Researcher: A glutamate at the end of a helix, just before a short loop, marks this site on YhcF, a GntR-family transcriptional regulator from Bacillales. The binder is a nanobody, numbered sequentially rather than by an antibody scheme.

Target: MLNFYELKLNNKDPVYLQAVLYVKRQILLRNAVSGDKLPSRREVAAQLSINPNTVQKAFKLMEDEGFVRTSSTLGSVIYVDDVIFRAIEEELTRELVQSFVDSAKEIRLSFKTVVELISEHWE

Starting nanobody: EVQLVESGGGLVQPGGSLTLSCAASGFTVSRAVMAWYRQAPGKKRELVAYIVSAKLIYYMKSVKGRFTISRDNAKNSVYLQMNSLRAEDTAVYYCAARPFFEEEYYWGQGTLVTVSS

A model of the two together, with the target as the first chain:
């Protein structure tokens, strides 16, 4: 069963989006796989110390994006095939790169400087 | 009954643009993996792009930046905007759908795109 104890919430992003992103990262890292259960909405709210309505919003978004299936008998279960996995990978990779590039441009780093810094810090 | 009807194919010059449309019935496009595949003569059918949600979108490398997949939930339709077309984009384009949590894809009959001088 996936848990949310390792998620450290920030103050910059909507909480429900942070919860959804956390689940996506766990799928990408293979820490959560298709068939794994999510805790109940109440349990997630307790683990994160947040409003249950925020958790419900996160769960609805994951269901609408097709990687969480909810039933009355099984609760909420991760459902990810190769198509959905690649879509999650592409989203997270693109957002990571775009955020970095936007930030680098804000302080007017040149492309050459960015490449040199990446090389120095890759290790 | 699930049905997918493609339209918008045709003849276009290199560098030109086309918009393909796929009208869906029997399911809701917002609750499905919607995809475009293409098959050139003598080649295997290949995935071009798919959309699962506004944030869950994939493009094959050769079309990324030139093609855009989108959907209109009100019209229950999916589109492929193809720009900067090249001769190698010539193929029959197929709309495909996998409603969430089903195992199999449904296929349209295809629409021919020819990129030629």
């Amino acid at each position: 069963m996936l848990n949310f104890y390792e998620l450290k919430l920030n103050n910059k992003d909507p909480v429900y989006l942070q919860a959804v992103l956390y689940v996506k990262r766990q799928i990408l890292l293979r820490n959560a796989v298709s068939g794994d259960k999510l805790p109940s909405r109440r349990e997630v709210a307790a683990q994160l110390s947040i409003n249950p309505n925020t958790v419900q919003k996160a769960f609805k978004l994951m269901e609408d994006e097709g990687f969480v299936r909810t039933s009355s008998t099984l609760g909420s279960v991760i459902y990810v095939d190769d198509v959905i996995f690649r879509a999650i990978e592409e989203e997270l990779t693109r957002e990571l790169v775009q955020s970095f590039v936007d930030s680098a441009k804000e302080i007017r780093l040149s492309f050459k400087t960015v490449v040199e810094l990446i090389s120095e810090h890759w290790e | 009954e699930v049905q997918l009807v493609e339209s918008g194919g045709g003849l276009v010059q290199p560098g030109g643009s086309l918009t393909l449309s796929c009208a869906a019935s029997g399911f809701t496009v917002s609750r499905a993996v919607m995809a475009w595949y293409r098959q050139a003569p003598g080649k295997k059918r290949e995935l071009v792009a798919y959309i699962v949600s506004a944030k869950l979108i994939y493009y094959m490398k050769s079309v990324k930046g030139r093609f855009t997949i989108s959907r209109d939930n009100a019209k229950n339709s999916v589109y492929l905007q193809m720009n900067s077309l090249r001769a190698e984009d010539t193929a029959v384009y197929y709309c495909a759908a996998r409603p969430f949590f089903e195992e199999e894809y449904y296929w349209g009959q295809g629409t021919l795109v020819t990129v030629s001088s």

Modeller: Every structure and binding effect here is inferred by computation, and none is measured. The starting nanobody is our first working design, and it has no reliable predicted placement on the target.

Researcher: Which way does binding move with Y58L, in the nanobody's CDR2?

Modeller: It is predicted to stay about flat. The leucine rests against target R86, but that contact brings no clear advantage, so the working design keeps tyrosine.

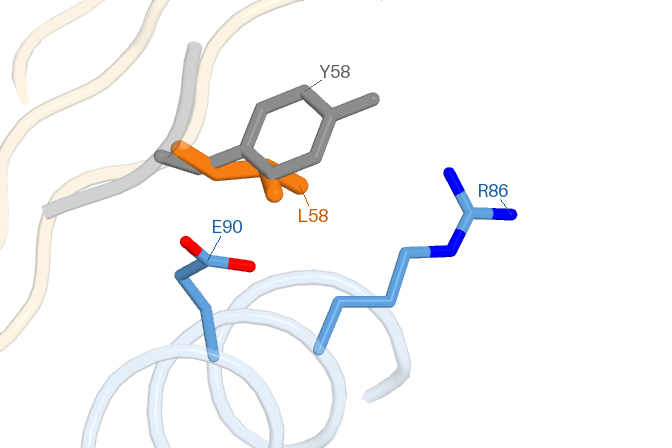
Y58L beside target R86 and E90, with the old side chain gray, the new one orange and target residues blue. Only one of the repeated predictions is pictured each time, with dashes for its possible hydrogen bonds; the text counts only contacts that most of the models share.

Researcher: If K55Y, also in CDR2, were the only difference, would binding remain the same?

Modeller: Yes, roughly, in the prediction. The tyrosine lies against target E90, E91 and R94 and hydrogen-bonds to E95. Plausible contacts alone do not make an improvement, and lysine stays.

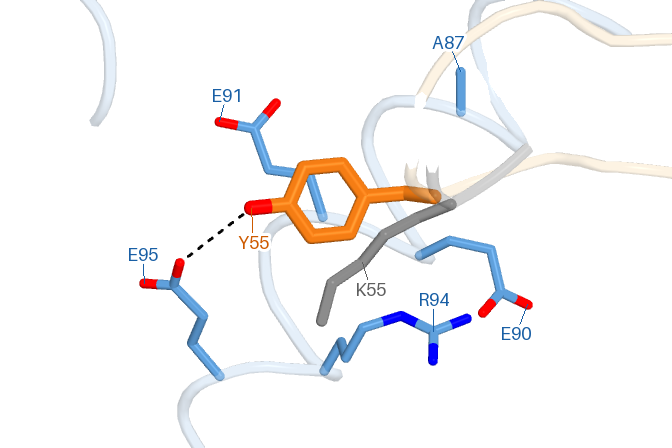
K55Y near target E90, E91, R94 and E95, with the old binder laid onto the new pose.

Researcher: True or false: the CDR3 variant F101H binds less tightly than the working design.

Modeller: True, as modelled. Histidine is smaller and more polar than phenylalanine, but neither version docks convincingly, so contacts cannot explain the loss. The swap is dropped.

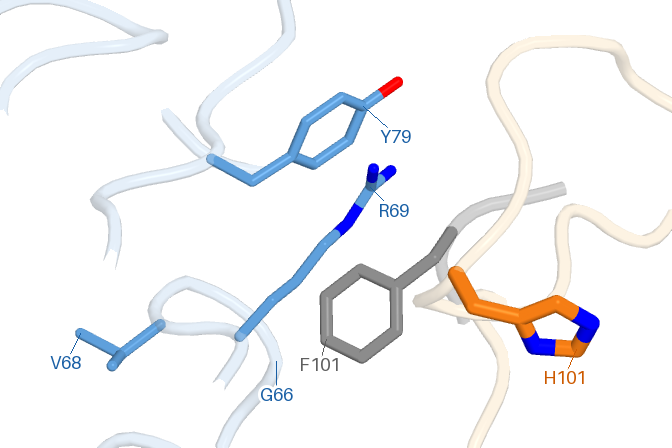
F101H with target G66, V68, R69 and Y79.

Researcher: Does binding go down after F101V?

Modeller: Yes, predicted binding falls. Valine keeps the hydrophobic character while giving up the ring and some reach. The placement remains uncertain, and the working design is unchanged.

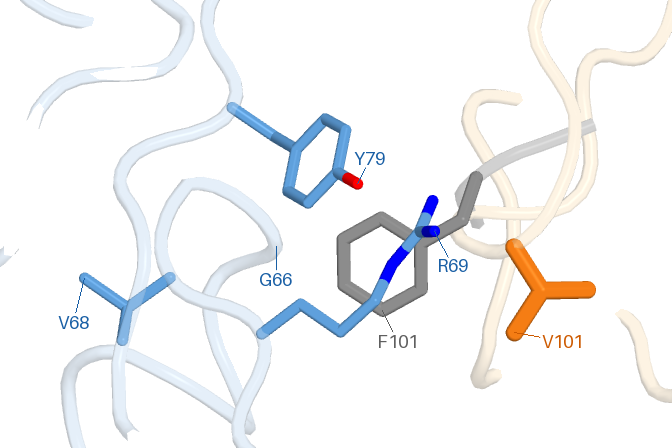
F101V with target G66, V68, R69 and Y79.

Researcher: Where does F101M take binding?

Modeller: Downward, by the computation, again without a dependable pose. With histidine, valine and flexible methionine all falling short, I infer that this position prefers a large nonpolar ring. Phenylalanine stays.

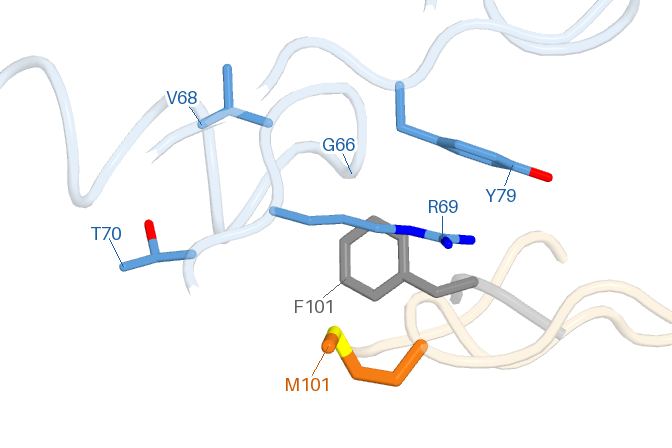
F101M with target G66, V68, R69, T70 and Y79.

Researcher: With V52K in CDR2 as the sole change, would binding hold steady?

Modeller: No, it is expected to decrease. A long, charged side chain may be a poor substitute for a compact hydrophobic one, though neither version gives trustworthy contacts to check. Valine is retained.

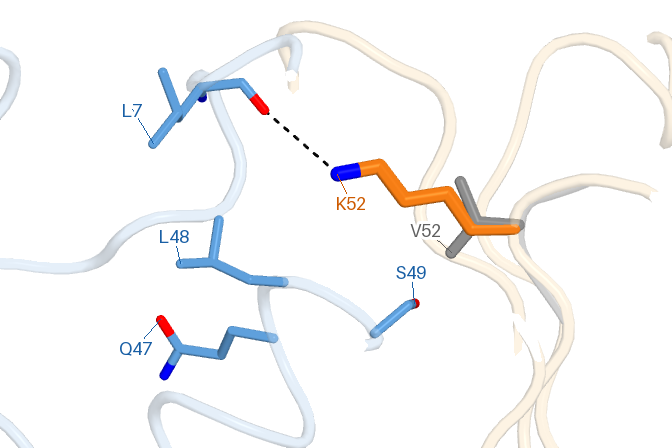
V52K near target L7, Q47, L48 and S49, with the old binder laid onto the new pose.

Researcher: Is it true that F100T, in CDR3, loosens binding?

Modeller: Yes, the variant is predicted to bind less tightly and is set aside. A small polar side chain replaces a broad ring, with no settled pose before or after.

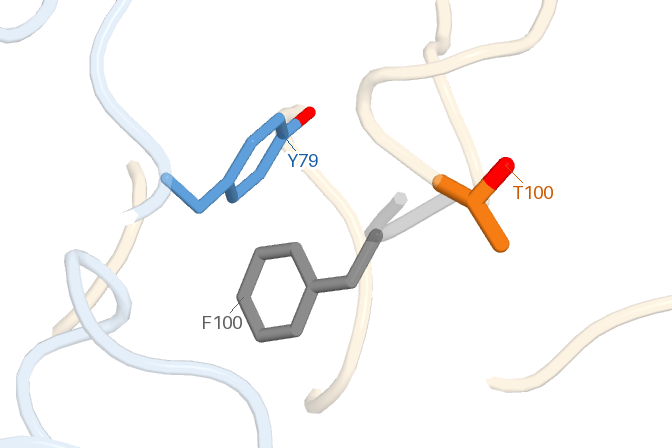
F100T near target Y79, with the old binder laid onto the new pose.

Researcher: And after F100R, does binding drop?

Modeller: Yes, modelled binding drops, and the docking is still unresolved. Arginine is large, so size alone seems unable to replace phenylalanine. The working design is still the starting sequence.

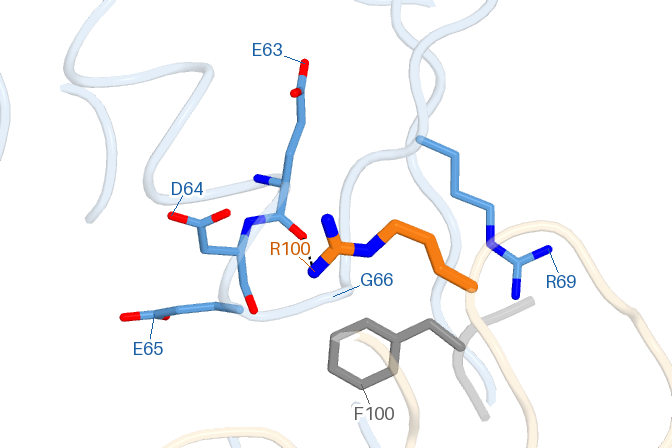
F100R with target E63, D64, E65, G66 and R69.

Researcher: In which direction does K55R move binding?

Modeller: Upward, in the prediction. The nanobody now has a defined pose, with its R55 forming a salt bridge to target E95. Lysine is positive too, so the benefit probably comes from arginine's longer reach and its broad guanidinium group, which pairs well with carboxylates. This variant becomes the working design.

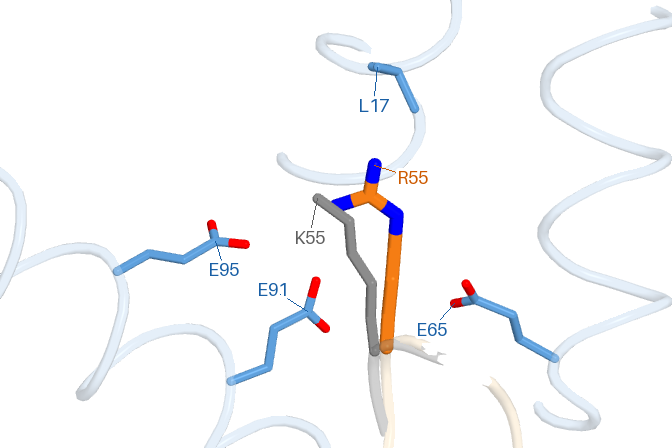
K55R with target L17, E65, E91 and E95.

Researcher: If P99I in CDR3 is the only further swap, does binding stay the same?

Modeller: No, it is computed to increase. Neither proline nor isoleucine keeps a steady contact with the target. Elsewhere, binder S53 gains a hydrogen bond to target E65, while binder R55 comes near target K24, a potentially unfavorable pairing of positive charges. The benefit looks indirect, perhaps because removing proline's backbone restraint lets the loops settle differently. The swap is carried forward with K55R.

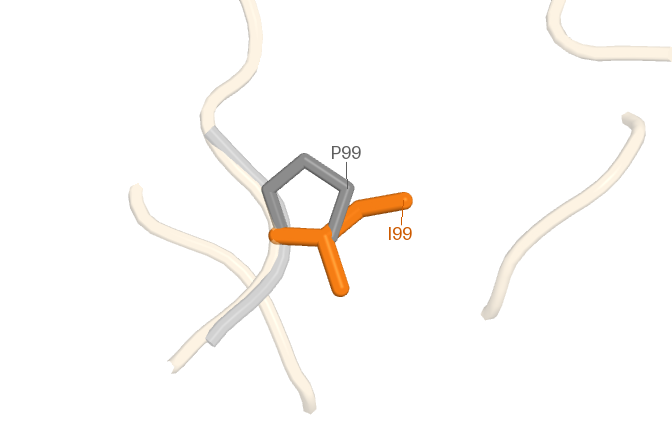
P99I, with no target residue close enough to be drawn.

Researcher: True or false: L56F, in CDR2, weakens binding relative to this working design.

Modeller: True, and the predicted loss is large. Leucine nestles against target E65, A87, I88 and E91, whereas the phenylalanine variant has no reliable placement. The rigid ring may be too bulky for that space, so leucine stays.

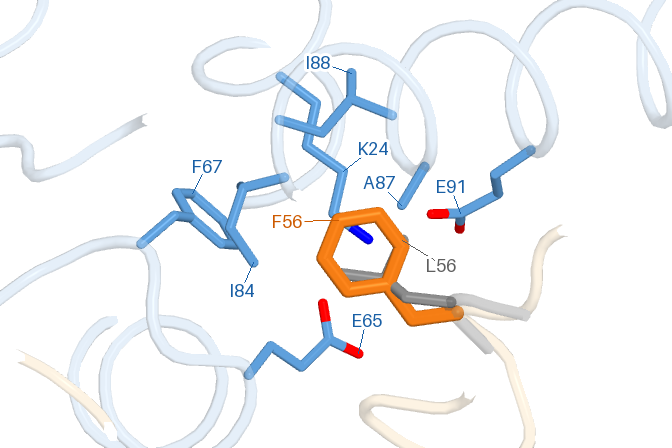
L56F among target E65, F67, I84, A87, I88 and E91.

Researcher: Does binding fall with Y105G, in CDR3?

Modeller: Yes, steeply, as modelled. The tyrosine only grazes target V83 and glycine makes no lasting contact, which hardly explains so large a loss. The tyrosine may support the loop's shape, or glycine may make it too flexible. The swap is discarded.

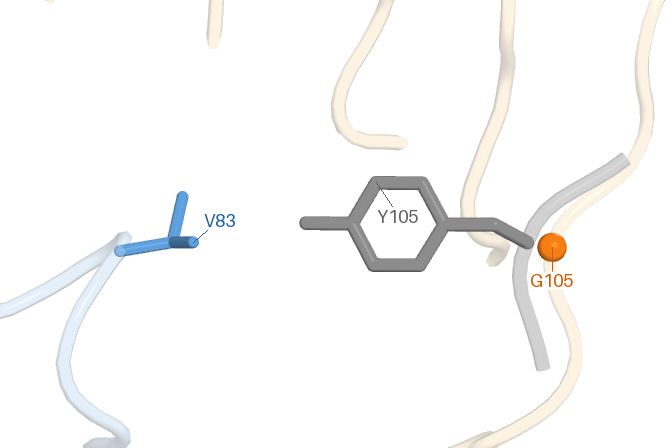
Y105G beside target V83.

Researcher: Which way does binding go with R55Y?

Modeller: Far downward, by prediction. In the working design, the arginine forms salt bridges with target E91 and E95 despite nearby K24. Tyrosine merely brushes target K24, E65, E91 and R94, and binder V52 loses its packing against target I84. Tyrosine is about as good as lysine in the starting sequence, but here it apparently cannot replace arginine's hold on the acidic patch. Arginine stays.

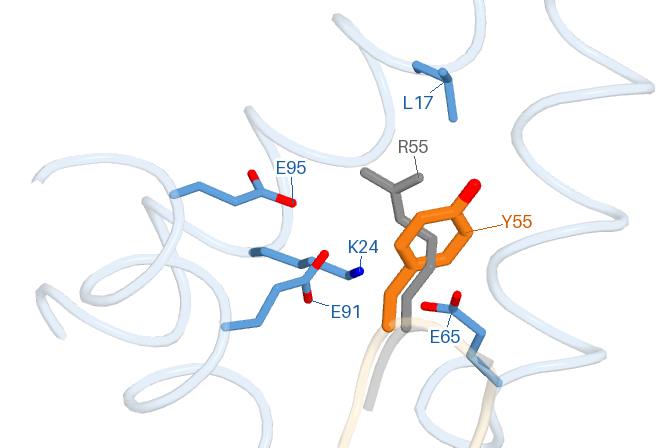
R55Y with target K24, E65, E91 and E95.

Researcher: Would binding be unchanged if F100T alone were made in the present working design?

Modeller: No, it is expected to fall sharply. Binder F100 now lies against target E65 and G66, and with threonine the pose becomes uncertain. Glycine leaves backbone accessible to a flat ring, which may explain why neither threonine nor arginine substitutes well. Phenylalanine is kept.

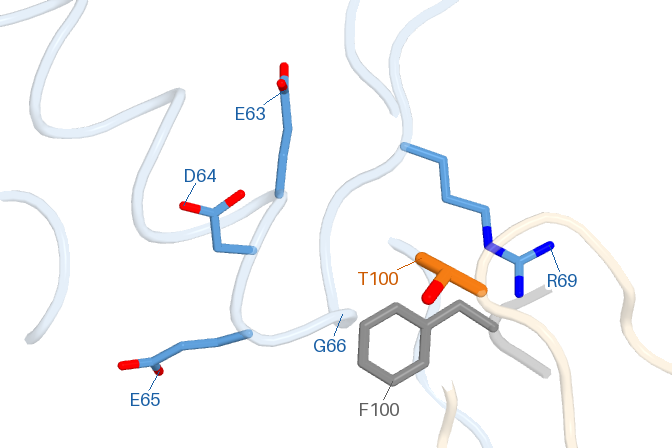
F100T with target E63, D64, E65, G66 and R69.

Researcher: True or false: the L56M variant binds less tightly.

Modeller: False; it is predicted to bind far more tightly. Methionine keeps leucine's contacts with target E65, A87 and I88, gives up E91 and reaches F67. Its unbranched, flexible chain plausibly threads toward that hydrophobic residue where leucine falls short and phenylalanine fits poorly. The swap joins the working design.

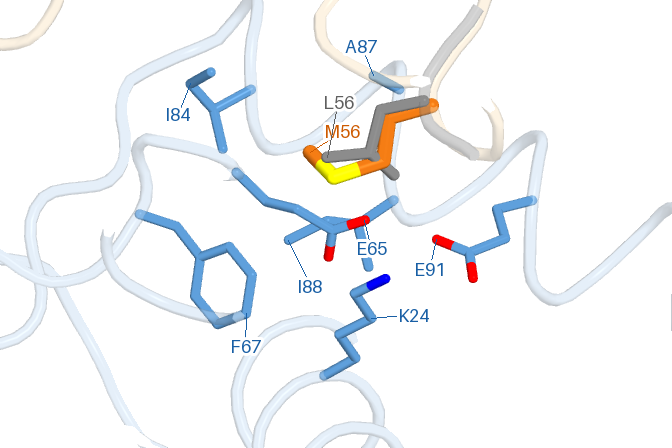
L56M among target E65, F67, I84, A87, I88 and E91.

Researcher: After R55G, does binding go down?

Modeller: Yes, computed binding goes down a long way. With methionine beside it, the arginine forms a salt bridge to target E65, leans on E91 and makes a backbone hydrogen bond with R94, still close to K24. Glycine removes the side chain, and no dependable pose remains. That suggests arginine is an anchor, and it stays.

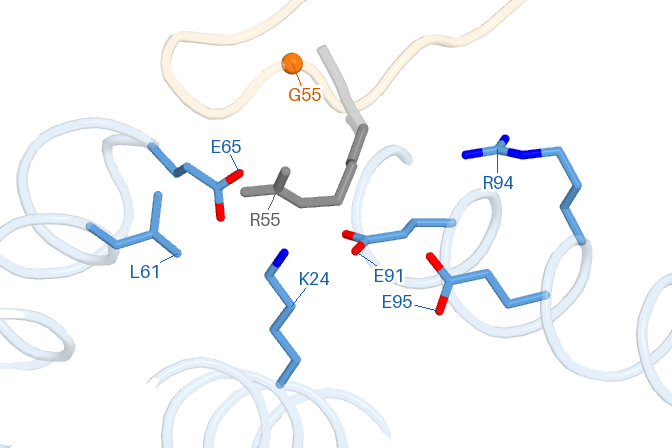
R55G near target K24, E65, E91, R94 and E95, with the variant laid onto the earlier design's pose.

Researcher: Which design comes out best overall?

Modeller: The one carrying K55R, L56M and P99I. It is predicted to bind far better than the start, with a confidently modelled interface.

Final nanobody: EVQLVESGGGLVQPGGSLTLSCAASGFTVSRAVMAWYRQAPGKKRELVAYIVSARMIYYMKSVKGRFTISRDNAKNSVYLQMNSLRAEDTAVYYCAARIFFEEEYYWGQGTLVTVSS

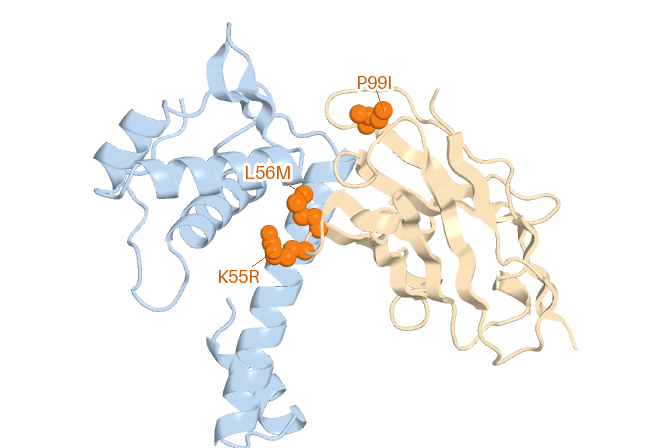
The whole final complex, with the target pale blue, the binder pale orange and the side chains changed by K55R, L56M and P99I as orange spheres.

Researcher: What does this target want from a binder?

Modeller: In CDR2, the predictions favor arginine at 55, facing the acidic patch of target E65, E91 and E95, and a flexible hydrophobic methionine at 56, reaching target F67, A87 and I88. In CDR3 they favor phenylalanine at 100, over target E65 and G66, and at 101, against target G66, V68, R69 and Y79. Binder I99 and Y105 seem to help indirectly.

Around these, binder V33 and Y50 meet target V83, binder V52 meets target I84, and binder S53 hydrogen-bonds to target E65. Binder Y58 rests on target R86 and E90, while binder K64 and R98 form salt bridges with target E90 and D81, respectively. Most of these surrounding positions have no variant to show how much they matter.

The predictions argue against tyrosine or glycine in place of arginine at binder position 55, phenylalanine at 56, lysine at 52, glycine at 105, and giving up either phenylalanine in CDR3.